A nanobody against a PAS domain-containing protein from Parvibaculaceae

The most distinctive residue of this site is a tyrosine near the start of the target chain, sitting in a strand where one loop of the nanobody gathers around it. The target is the PAS domain-containing protein from Parvibaculaceae, and the sequence used may be only one domain of it. The binder is a nanobody, a single antibody domain that meets its target mainly through three loops, CDR1, CDR2 and CDR3.

Target sequence: MLQKKQETLGYSSGPVDAPSHASNQALLEYWENGRSAGAPLMRADFDPLHLPKLLPGIFLTEPAGEDFRFRLVGSHVEDRMQRKLTGKTLSEVFGPELGRETAQIYRGVAGGCTPLTLRGHYVGDNLEHIDFEVLHLAIQFEDGQRGVIGGQFAFD

Starting binder sequence: QVQLQESGGGLVQPGGSLRLSCAASGRSISDDAVSWFRQAPGKEREFVAVARWEGRPSFYADSVQGRFTVSRDDAKNTVYLQMNSLKPEDTAVYYCAILQFPLGFPPIAYWGQGTQVTVSA

Folding the sequences together gives this model.
């Protein structure tokens, strides 16, 4: 199930065809250039030193049964989330229902080579309005299992 | 899944000090940022300070910078707001909150019930 557009107070999000944030465009380009046709980027080929300006907004998950576990989480991702995420599963972060729904979305991304871009808006705790974008890409581990690598950036 | 309870409010004279506590239950909050807000009568709720997890700096509203300090005791699952040099304009109900903005998902919010701080001669 894709993340649907929600009309809750101070929050909306929905899928878009392609990233428009420059950092996510760079991440997508890096991913495309590093992968083989028909396969996602290999985890072993992901090199943080090639993406130093992007790292604060990058997150990486690995499979954990039917769930996913955060293994690399940029400082801006944790700062926006207001929580340390590394080592936690989606269910631990979002609770059992939303975590399961999110894991289903991640399995869809990981099962193919089609990027998923979400764009949306929320109102922060100081009533600031934030336009944001989250890119999700499949990544493959040495054992053949797949996770999600992504970029989470705000527009300014 | 997280419950927050403030304590330590009361009546104090100008120039005095109080220490507020925000005790959490339901799960560990050692990895969460915990914010303090306050609301004076007839005014909107305003940010006061945020205590973040180990390794991240705290932040303060300009109006309390240098007078208020946040700290945490993760073994007690508790965050503190030390308020020094209190002024009448600090009179408010003080709330602790965990506010999380997981981009791509609805915001998560847990609020305490609040504790009254009154600063008067």
């Amino acid at each position: 199930m894709l993340q649907k557009k929600q009309e809750t107070l101070g929050y909306s999000s929905g899928p878009v065809d392609a990233p428009s944030h420059a950092s996510n465009q760079a991440l997508l380009e890096y991913w495309e250039n590093g992968r083989s046709a028909g396969a996602p980027l290999m985890r072993a080929d992901f090199d943080p030193l090639h993406l130093p300006k992007l790292l604060p907004g990058i997150f990486l998950t690995e499979p954990a049964g039917e769930d996913f576990r955060f293994r690399l989480v940029g400082s801006h991702v944790e700062d926006r989330m207001q929580r340390k995420l590394t080592g936690k599963t989606l269910s631990e972060v979002f609770g059992p229902e939303l975590g399961r729904e999110t894991a289903q979305i991640y399995r869809g991304v990981a099962g193919g080579c089609t990027p998923l871009t979400l764009r949306g808006h929320y109102v922060g705790d100081n009533l600031e309005h934030i336009d944001f974008e989250v890119l999700h890409l499949a990544i493959q581990f040495e054992d053949g299992q797949r996770g999600v690598i992504g970029g989470q950036f705000a527009f300014d | 899944q997280v419950q927050l309870q403030e304590s330590g409010g009361g009546l104090v004279q100008p120039g005095g000090s109080l220490r507020l506590s925000c005790a959490a239950s339901g799960r560990s909050i050692s990895d969460d940022a915990v914010s303090w807000f306050r609301q004076a009568p007839g005014k909107e709720r305003e940010f006061v300070a945020v205590a973040r997890w180990e390794g991240r700096p705290s932040f303060y509203a300009d109006s309390v910078q240098g007078r208020f300090t946040v700290s945490r005791d993760d073994a007690k699952n508790t965050v503190y707001l030390q308020m020094n040099s209190l002024k009448p304009e600090d009179t408010a109900v003080y709330y602790c909150a965990i506010l999380q903005f997981p981009l791509g998902f609805p915001p998560i919010a847990y609020w305490g019930q609040g504790t009254q701080v009154t600063v008067s001669a």

Residues are numbered sequentially along each chain. The structures and the binding effects described here were all computed; they are plausible, but nothing was measured.

The tyrosine is the target's Y11. In the starting model, the binder's G104 and F105, both in CDR3, made backbone hydrogen bonds to it, while P106 and P107 rested against it. Nearby, L103 reached the target's R80, Y122, F132 and Q152, and F105 also lay against F94 and T102. The other side of the site was charged. The binder's D31 and D32 (CDR1) formed salt bridges with the target's K88 and R83, and R52 and R56 (CDR2) paired with D79 and E78. W53 covered the surface between these charges. Each variant below was compared with the running best, which at first was this starting design.

The first variant was P106W, in CDR3. Adding it to the binder was predicted to make binding no different, so the running best stayed as it was. P106 had touched the target's Y11 and L98; W106 kept L98 but lost Y11. Around it, the binder's L103 gave up R80, Y122 and F132 for F59 and F70, and F47 gained N126. The large aromatic ring was apparently tolerated, perhaps because the new contacts offset the lost ones.

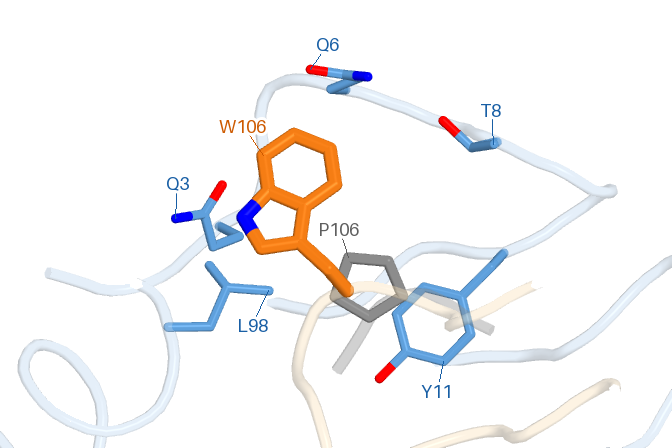
P106W in close-up, with the old side chain in gray, the new one in orange and the target's residues, including Y11 and L98, in blue. Dashes in these pictures mark polar contacts in a single prediction; some don't hold up in repeat predictions, and the text doesn't count them.

The next variant carried R27E + F105Y, one swap in CDR1 and one in CDR3. It was predicted to underperform the running best, which was kept. R27 had sat close to the target's R83, two positive charges side by side, yet E27 made only slight contact there. Y105 still lay against F94 and T102 and added L98, but the backbone hydrogen bond from position 105 to Y11 was gone. Q100 also lost its contact with Q82. The missing hydrogen bond may have contributed, though the pair does not show which swap mattered more.

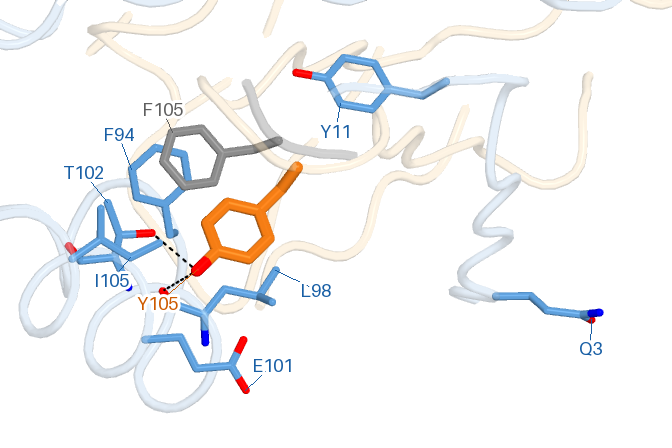
F105Y in close-up, with the target's Y11, F94, L98 and T102 among the residues drawn.

R56N came next, in CDR2. Under this swap the predicted affinity moved downward, and the running best was retained. R56 had formed salt bridges with the target's E78 and D79, while N56 held no lasting contact with the target. Q100 again lost Q82. The likely reason is charge: asparagine is neutral and cannot form a salt bridge with the two acids.

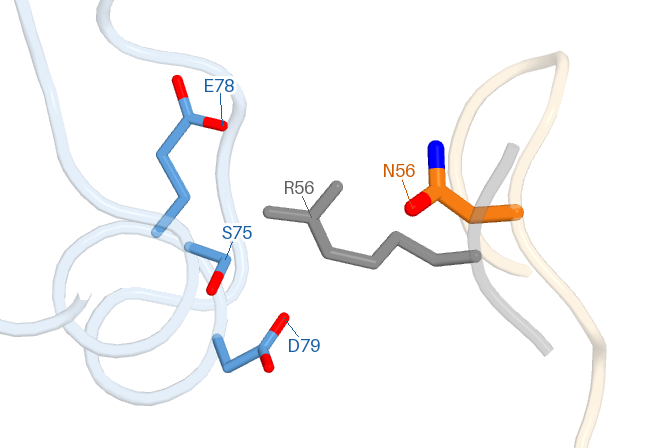
R56N in close-up, beside the target's S75, E78 and D79.

R52N + L103M then paired a CDR2 swap with a CDR3 swap. With both introduced, binding to the target was predicted to weaken, and neither was carried forward. R52 had a salt bridge with the target's D79, and N52 had no stable contact in its place. L103 had touched R80, Y122, F132 and Q152, of which M103 kept only Q152. Q100 lost Q82 here too. The loss of a charge pair and of greasy contact could each have played a part, and this variant cannot separate them.

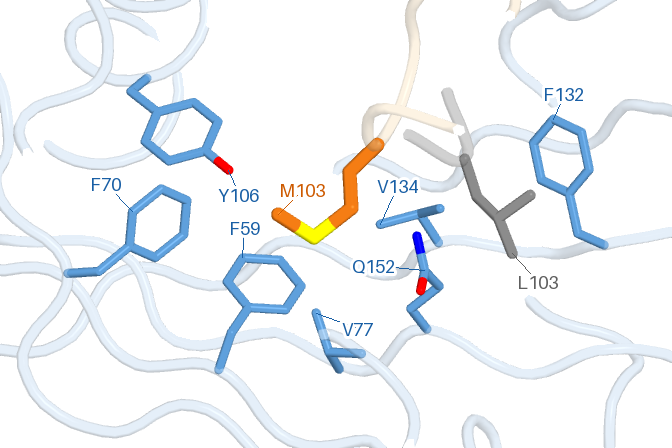
L103M in close-up, with the target's F132, V134 and Q152 among the residues drawn.

Position 56 was changed again, this time by R56Y. Swapping it in was predicted to leave the nanobody a much weaker binder of the target, so R56 remained in the running best. Both salt bridges disappeared, and Y56 made only a glancing contact with the target's E78. Q100 lost Q82 once more. As with asparagine, the missing positive charge is a reasonable explanation for the direction of the result. The contacts do not explain why the predicted drop was larger with tyrosine.

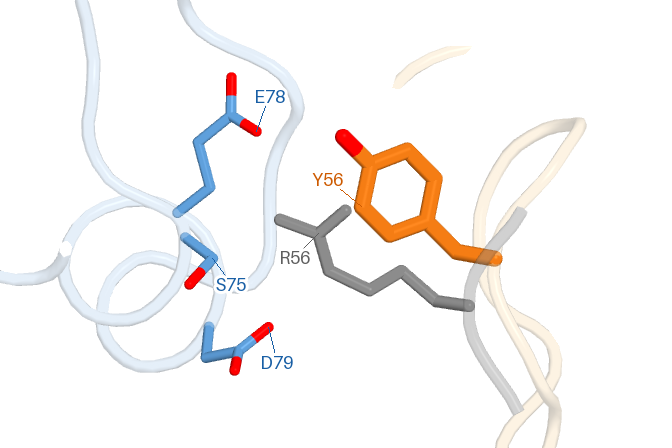
R56Y in close-up, beside the target's S75, E78 and D79.

R27D returned to CDR1. Adding it to the binder was predicted to make binding weaker, and the running best did not change. On paper, an acid should suit the target's R83 better than an arginine does, but D27 settled into no steady contact with it. Elsewhere, Q100 lost M81 and Q82, while F101 gained Q82. Aspartate's side chain is much shorter than arginine's and may simply not have reached, though the contacts give no full account of the loss.

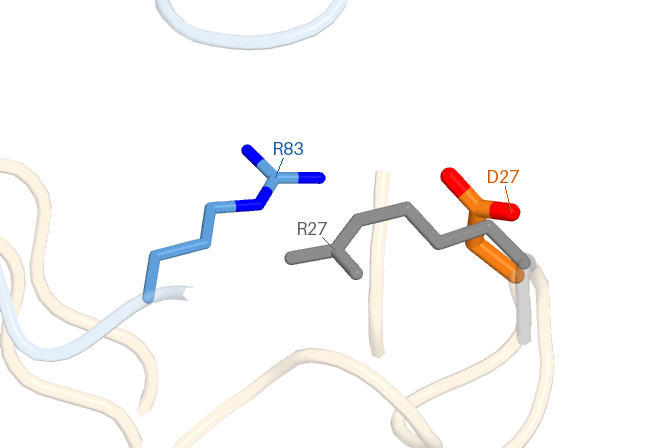
R27D in close-up, with the target's R83.

The following variant carried Q100F, in CDR3. It was predicted to outperform the running best, and it became the new running best. Q100 had rested on the target's M81, Q82 and R83. F100 kept M81 and R83, gave up Q82, and added V93 and F94. The binder shifted on the target as well: F101 gained M81 and Q82, and F105 gained E101, while D31, D32 and P102 lost some packing against K88, R83 and M81. A greasy aromatic ring probably suits M81, V93 and F94 better than a polar glutamine does.

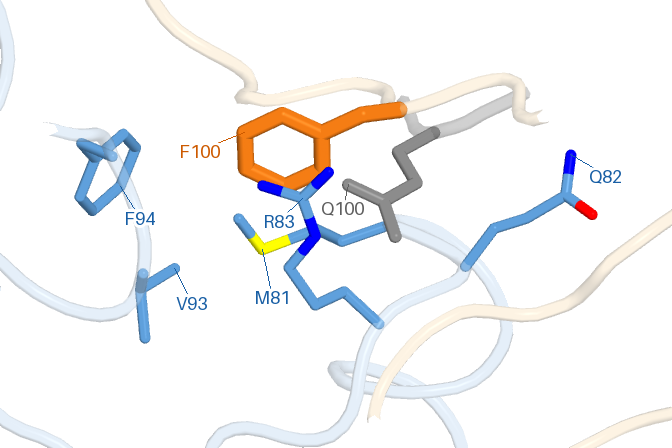
Q100F in close-up, with the target's M81, Q82, R83, V93 and F94.

P107Y was tried on that design, at the far end of CDR3. Under this swap the predicted affinity moved sharply downward, and the running best kept its proline. P107 had nestled against the target's Y11 and Y122. For Y107 the model gave no placement that could be trusted, so there are no new contacts to compare. Tyrosine is much larger than proline, and the space beside the two target tyrosines may not have accommodated it.

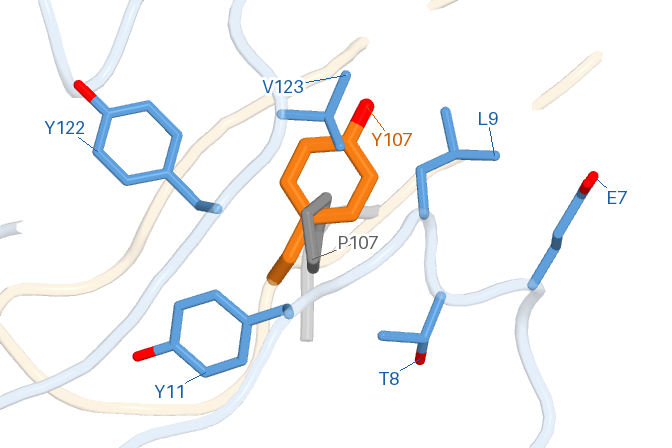
P107Y in close-up, with the target's T8, Y11 and Y122 among the residues drawn.

L99F + G104N changed two CDR3 positions together. With both introduced, binding to the target was predicted to improve, and the pair was carried forward into a new running best. F99 touched the target's D125, just as L99 had. N104 kept the backbone hydrogen bond to Y11 and added a hydrogen bond to T102. The binder's L103 also gained a backbone hydrogen bond to Y11, and W111 gained E7, while F101 lost its packing on M81. Asparagine brings a polar side chain where glycine has none, which may suit T102, but the two swaps were never tested apart.

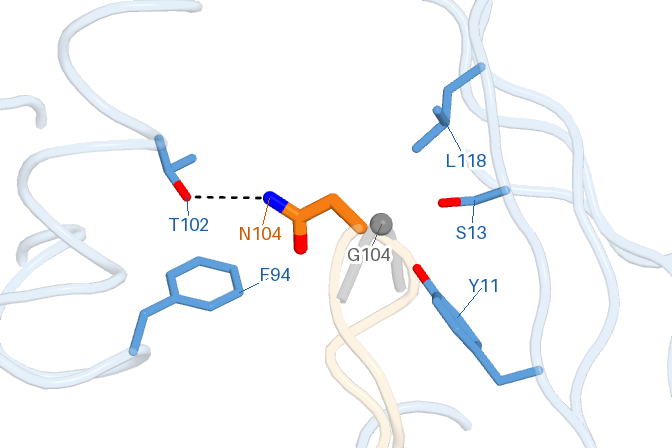
G104N in close-up, with the target's Y11, F94 and T102 among the residues drawn.

F100Y + P107S then altered two CDR3 positions of the improved design. Swapping them in was predicted to leave a much weaker binder of the target, and neither was kept. Y100 stayed on the target's R83 and F94, and its side chain made a hydrogen bond to the backbone of V93, but it lost its packing on M81 and V93. S107 gave up T8, Y11 and Y122, and instead lay against L9 with a backbone-to-backbone hydrogen bond. D31, F99 and I108 gained contacts with K88, L9 and Q6. Against that, R45 lost its salt bridge with E7, F101 its backbone hydrogen bond with M81, and L103 its contact with R80. Both new side chains are more polar than the old ones, which may fit this greasy surface less well, but the shares of the two swaps are unknown.

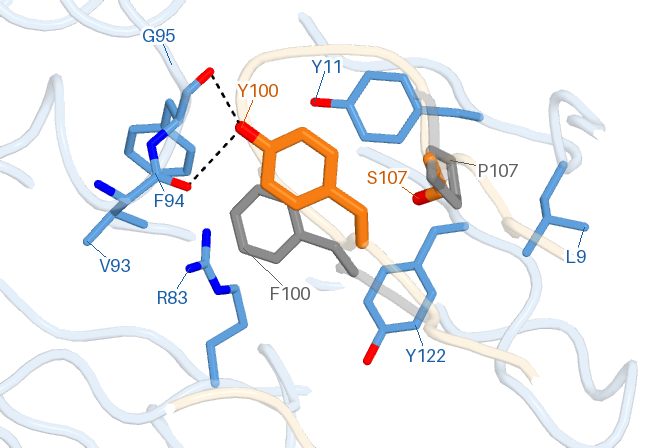
F100Y and P107S in close-up, with the target's L9, Y11, R83, V93, F94 and Y122 among the residues drawn.

F100R was a single swap at the same CDR3 position. Adding it to the binder was predicted to make binding much weaker, so F100 stayed in the running best. F100 had covered the target's M81, R83, V93 and F94, whereas R100 could not be placed with any confidence. A positive charge is a likely mismatch here, next to the target's own R83 and among greasy side chains.

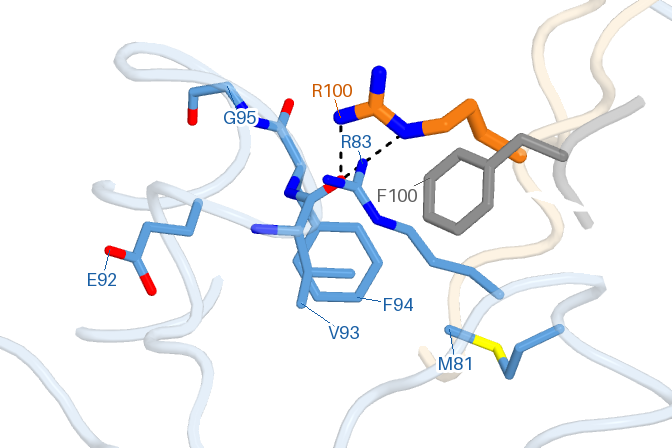
F100R in close-up, with the target's M81, R83, V93 and F94 among the residues drawn.

The variant carrying F105I + P107V changed two more CDR3 residues. It was predicted to underperform the running best by a wide margin, and it was set aside. F105 had made its backbone hydrogen bond to the target's Y11 and lain against F94 and L98, while P107 had touched T8, Y11 and Y122. Neither I105 nor V107 had a reliable modelled position. Isoleucine is greasy but not aromatic, so the loss of the ring beside F94 may have hurt, though P107V could be equally responsible.

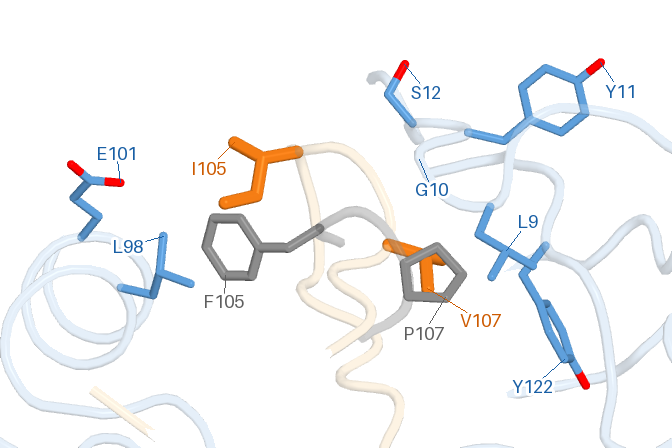
F105I and P107V in close-up, with the target's Y11, L98 and Y122 among the residues drawn.

F105L + P106L again involved position 105, now with its CDR3 neighbor. Under these swaps the predicted affinity moved sharply downward, and the running best was unchanged. Before them, F105 had the contacts just described and P106 rested on the target's Y11. Afterwards, the model was unsure where either leucine lay. Leucine, like isoleucine, is greasy but has no aromatic ring, which is again a possible reason, with the effect of P106L left open.

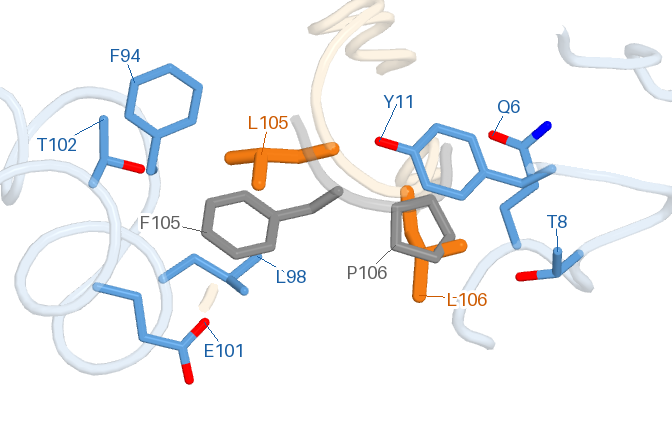
F105L and P106L in close-up, with the target's Y11, F94, L98 and T102 among the residues drawn.

R52H + L103G revisited one position in CDR2 and one in CDR3. With both introduced, binding was predicted to weaken greatly, and neither was adopted. R52's salt bridge with the target's D79 was reduced to a faint touch from H52. G103 kept the backbone hydrogen bond to Y11 but lost R80, Y122, F132 and Q152, since glycine has no side chain to reach them. F101 picked up L9, R80 and M81, which evidently did not compensate in the prediction. The lost greasy contact is a plausible cause, as is the weakened charge pair.

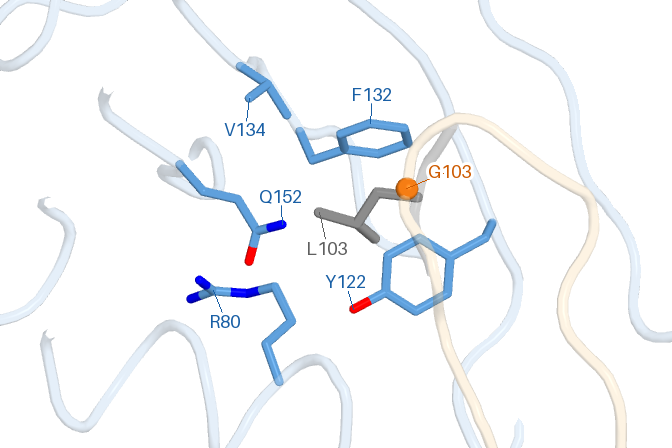
L103G in close-up, with the target's R80, Y122, F132, V134 and Q152.

D32N + P102V combined a CDR1 swap with a CDR3 swap. Swapping them in was predicted to leave a much weaker binder of the target, and the running best stood. D32 had formed a salt bridge with the target's R83, and P102 had rested on F94. Neither N32 nor V102 could be positioned confidently. Asparagine lacks the negative charge that paired with R83, which may explain part of the result; the contribution of P102V is unclear.

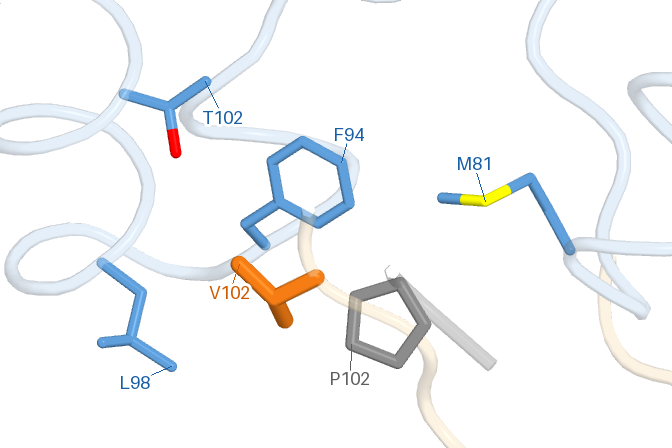
P102V in close-up, with the target's M81, F94, L98 and T102.

The best design overall was therefore the one carrying L99F, Q100F and G104N, predicted to bind far better than the starting design.

Final binder sequence: QVQLQESGGGLVQPGGSLRLSCAASGRSISDDAVSWFRQAPGKEREFVAVARWEGRPSFYADSVQGRFTVSRDDAKNTVYLQMNSLKPEDTAVYYCAIFFFPLNFPPIAYWGQGTQVTVSA

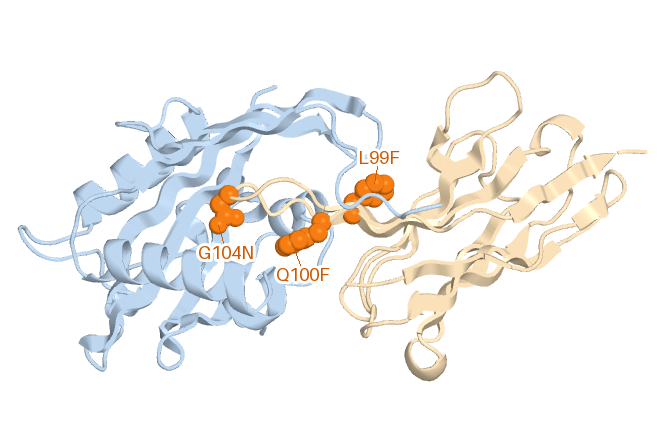
The whole final complex, with the target in pale blue, the binder in pale orange, and the side chains of L99F, Q100F and G104N as orange spheres.

Taken together, the predictions favor a binder that is greasy in the middle and charged at the edge. In CDR3, position 100 wants a phenylalanine against the target's M81, V93 and F94: it was favored over glutamine, and arginine was strongly disfavored. Tyrosine also fared badly there, but only alongside P107S. Position 105 appears to want phenylalanine, and position 103 a leucine, though every swap at either came with another. Position 107 favors proline, and a bulky tyrosine there is best avoided. Position 106 is more forgiving, since tryptophan alone made no predicted difference. Asparagine at 104, able to hydrogen bond, is worth keeping together with F99, because only the pair was tested.

At the charged edge, R56 should stay positive to face the target's E78 and D79, as both single swaps there were predicted to weaken binding. R52, facing D79, and D32, facing R83, probably deserve the same care, though their swaps were always paired with others. R27 is a caution against judging by charge alone: it sits near the target's R83, yet replacing it with aspartate was predicted to weaken binding. D31, A33 and W53 also carry contacts, but were never varied. Above all, the predictions advise against giving up salt bridges with the target's acids, or placing a positive charge in the greasy patch around F94.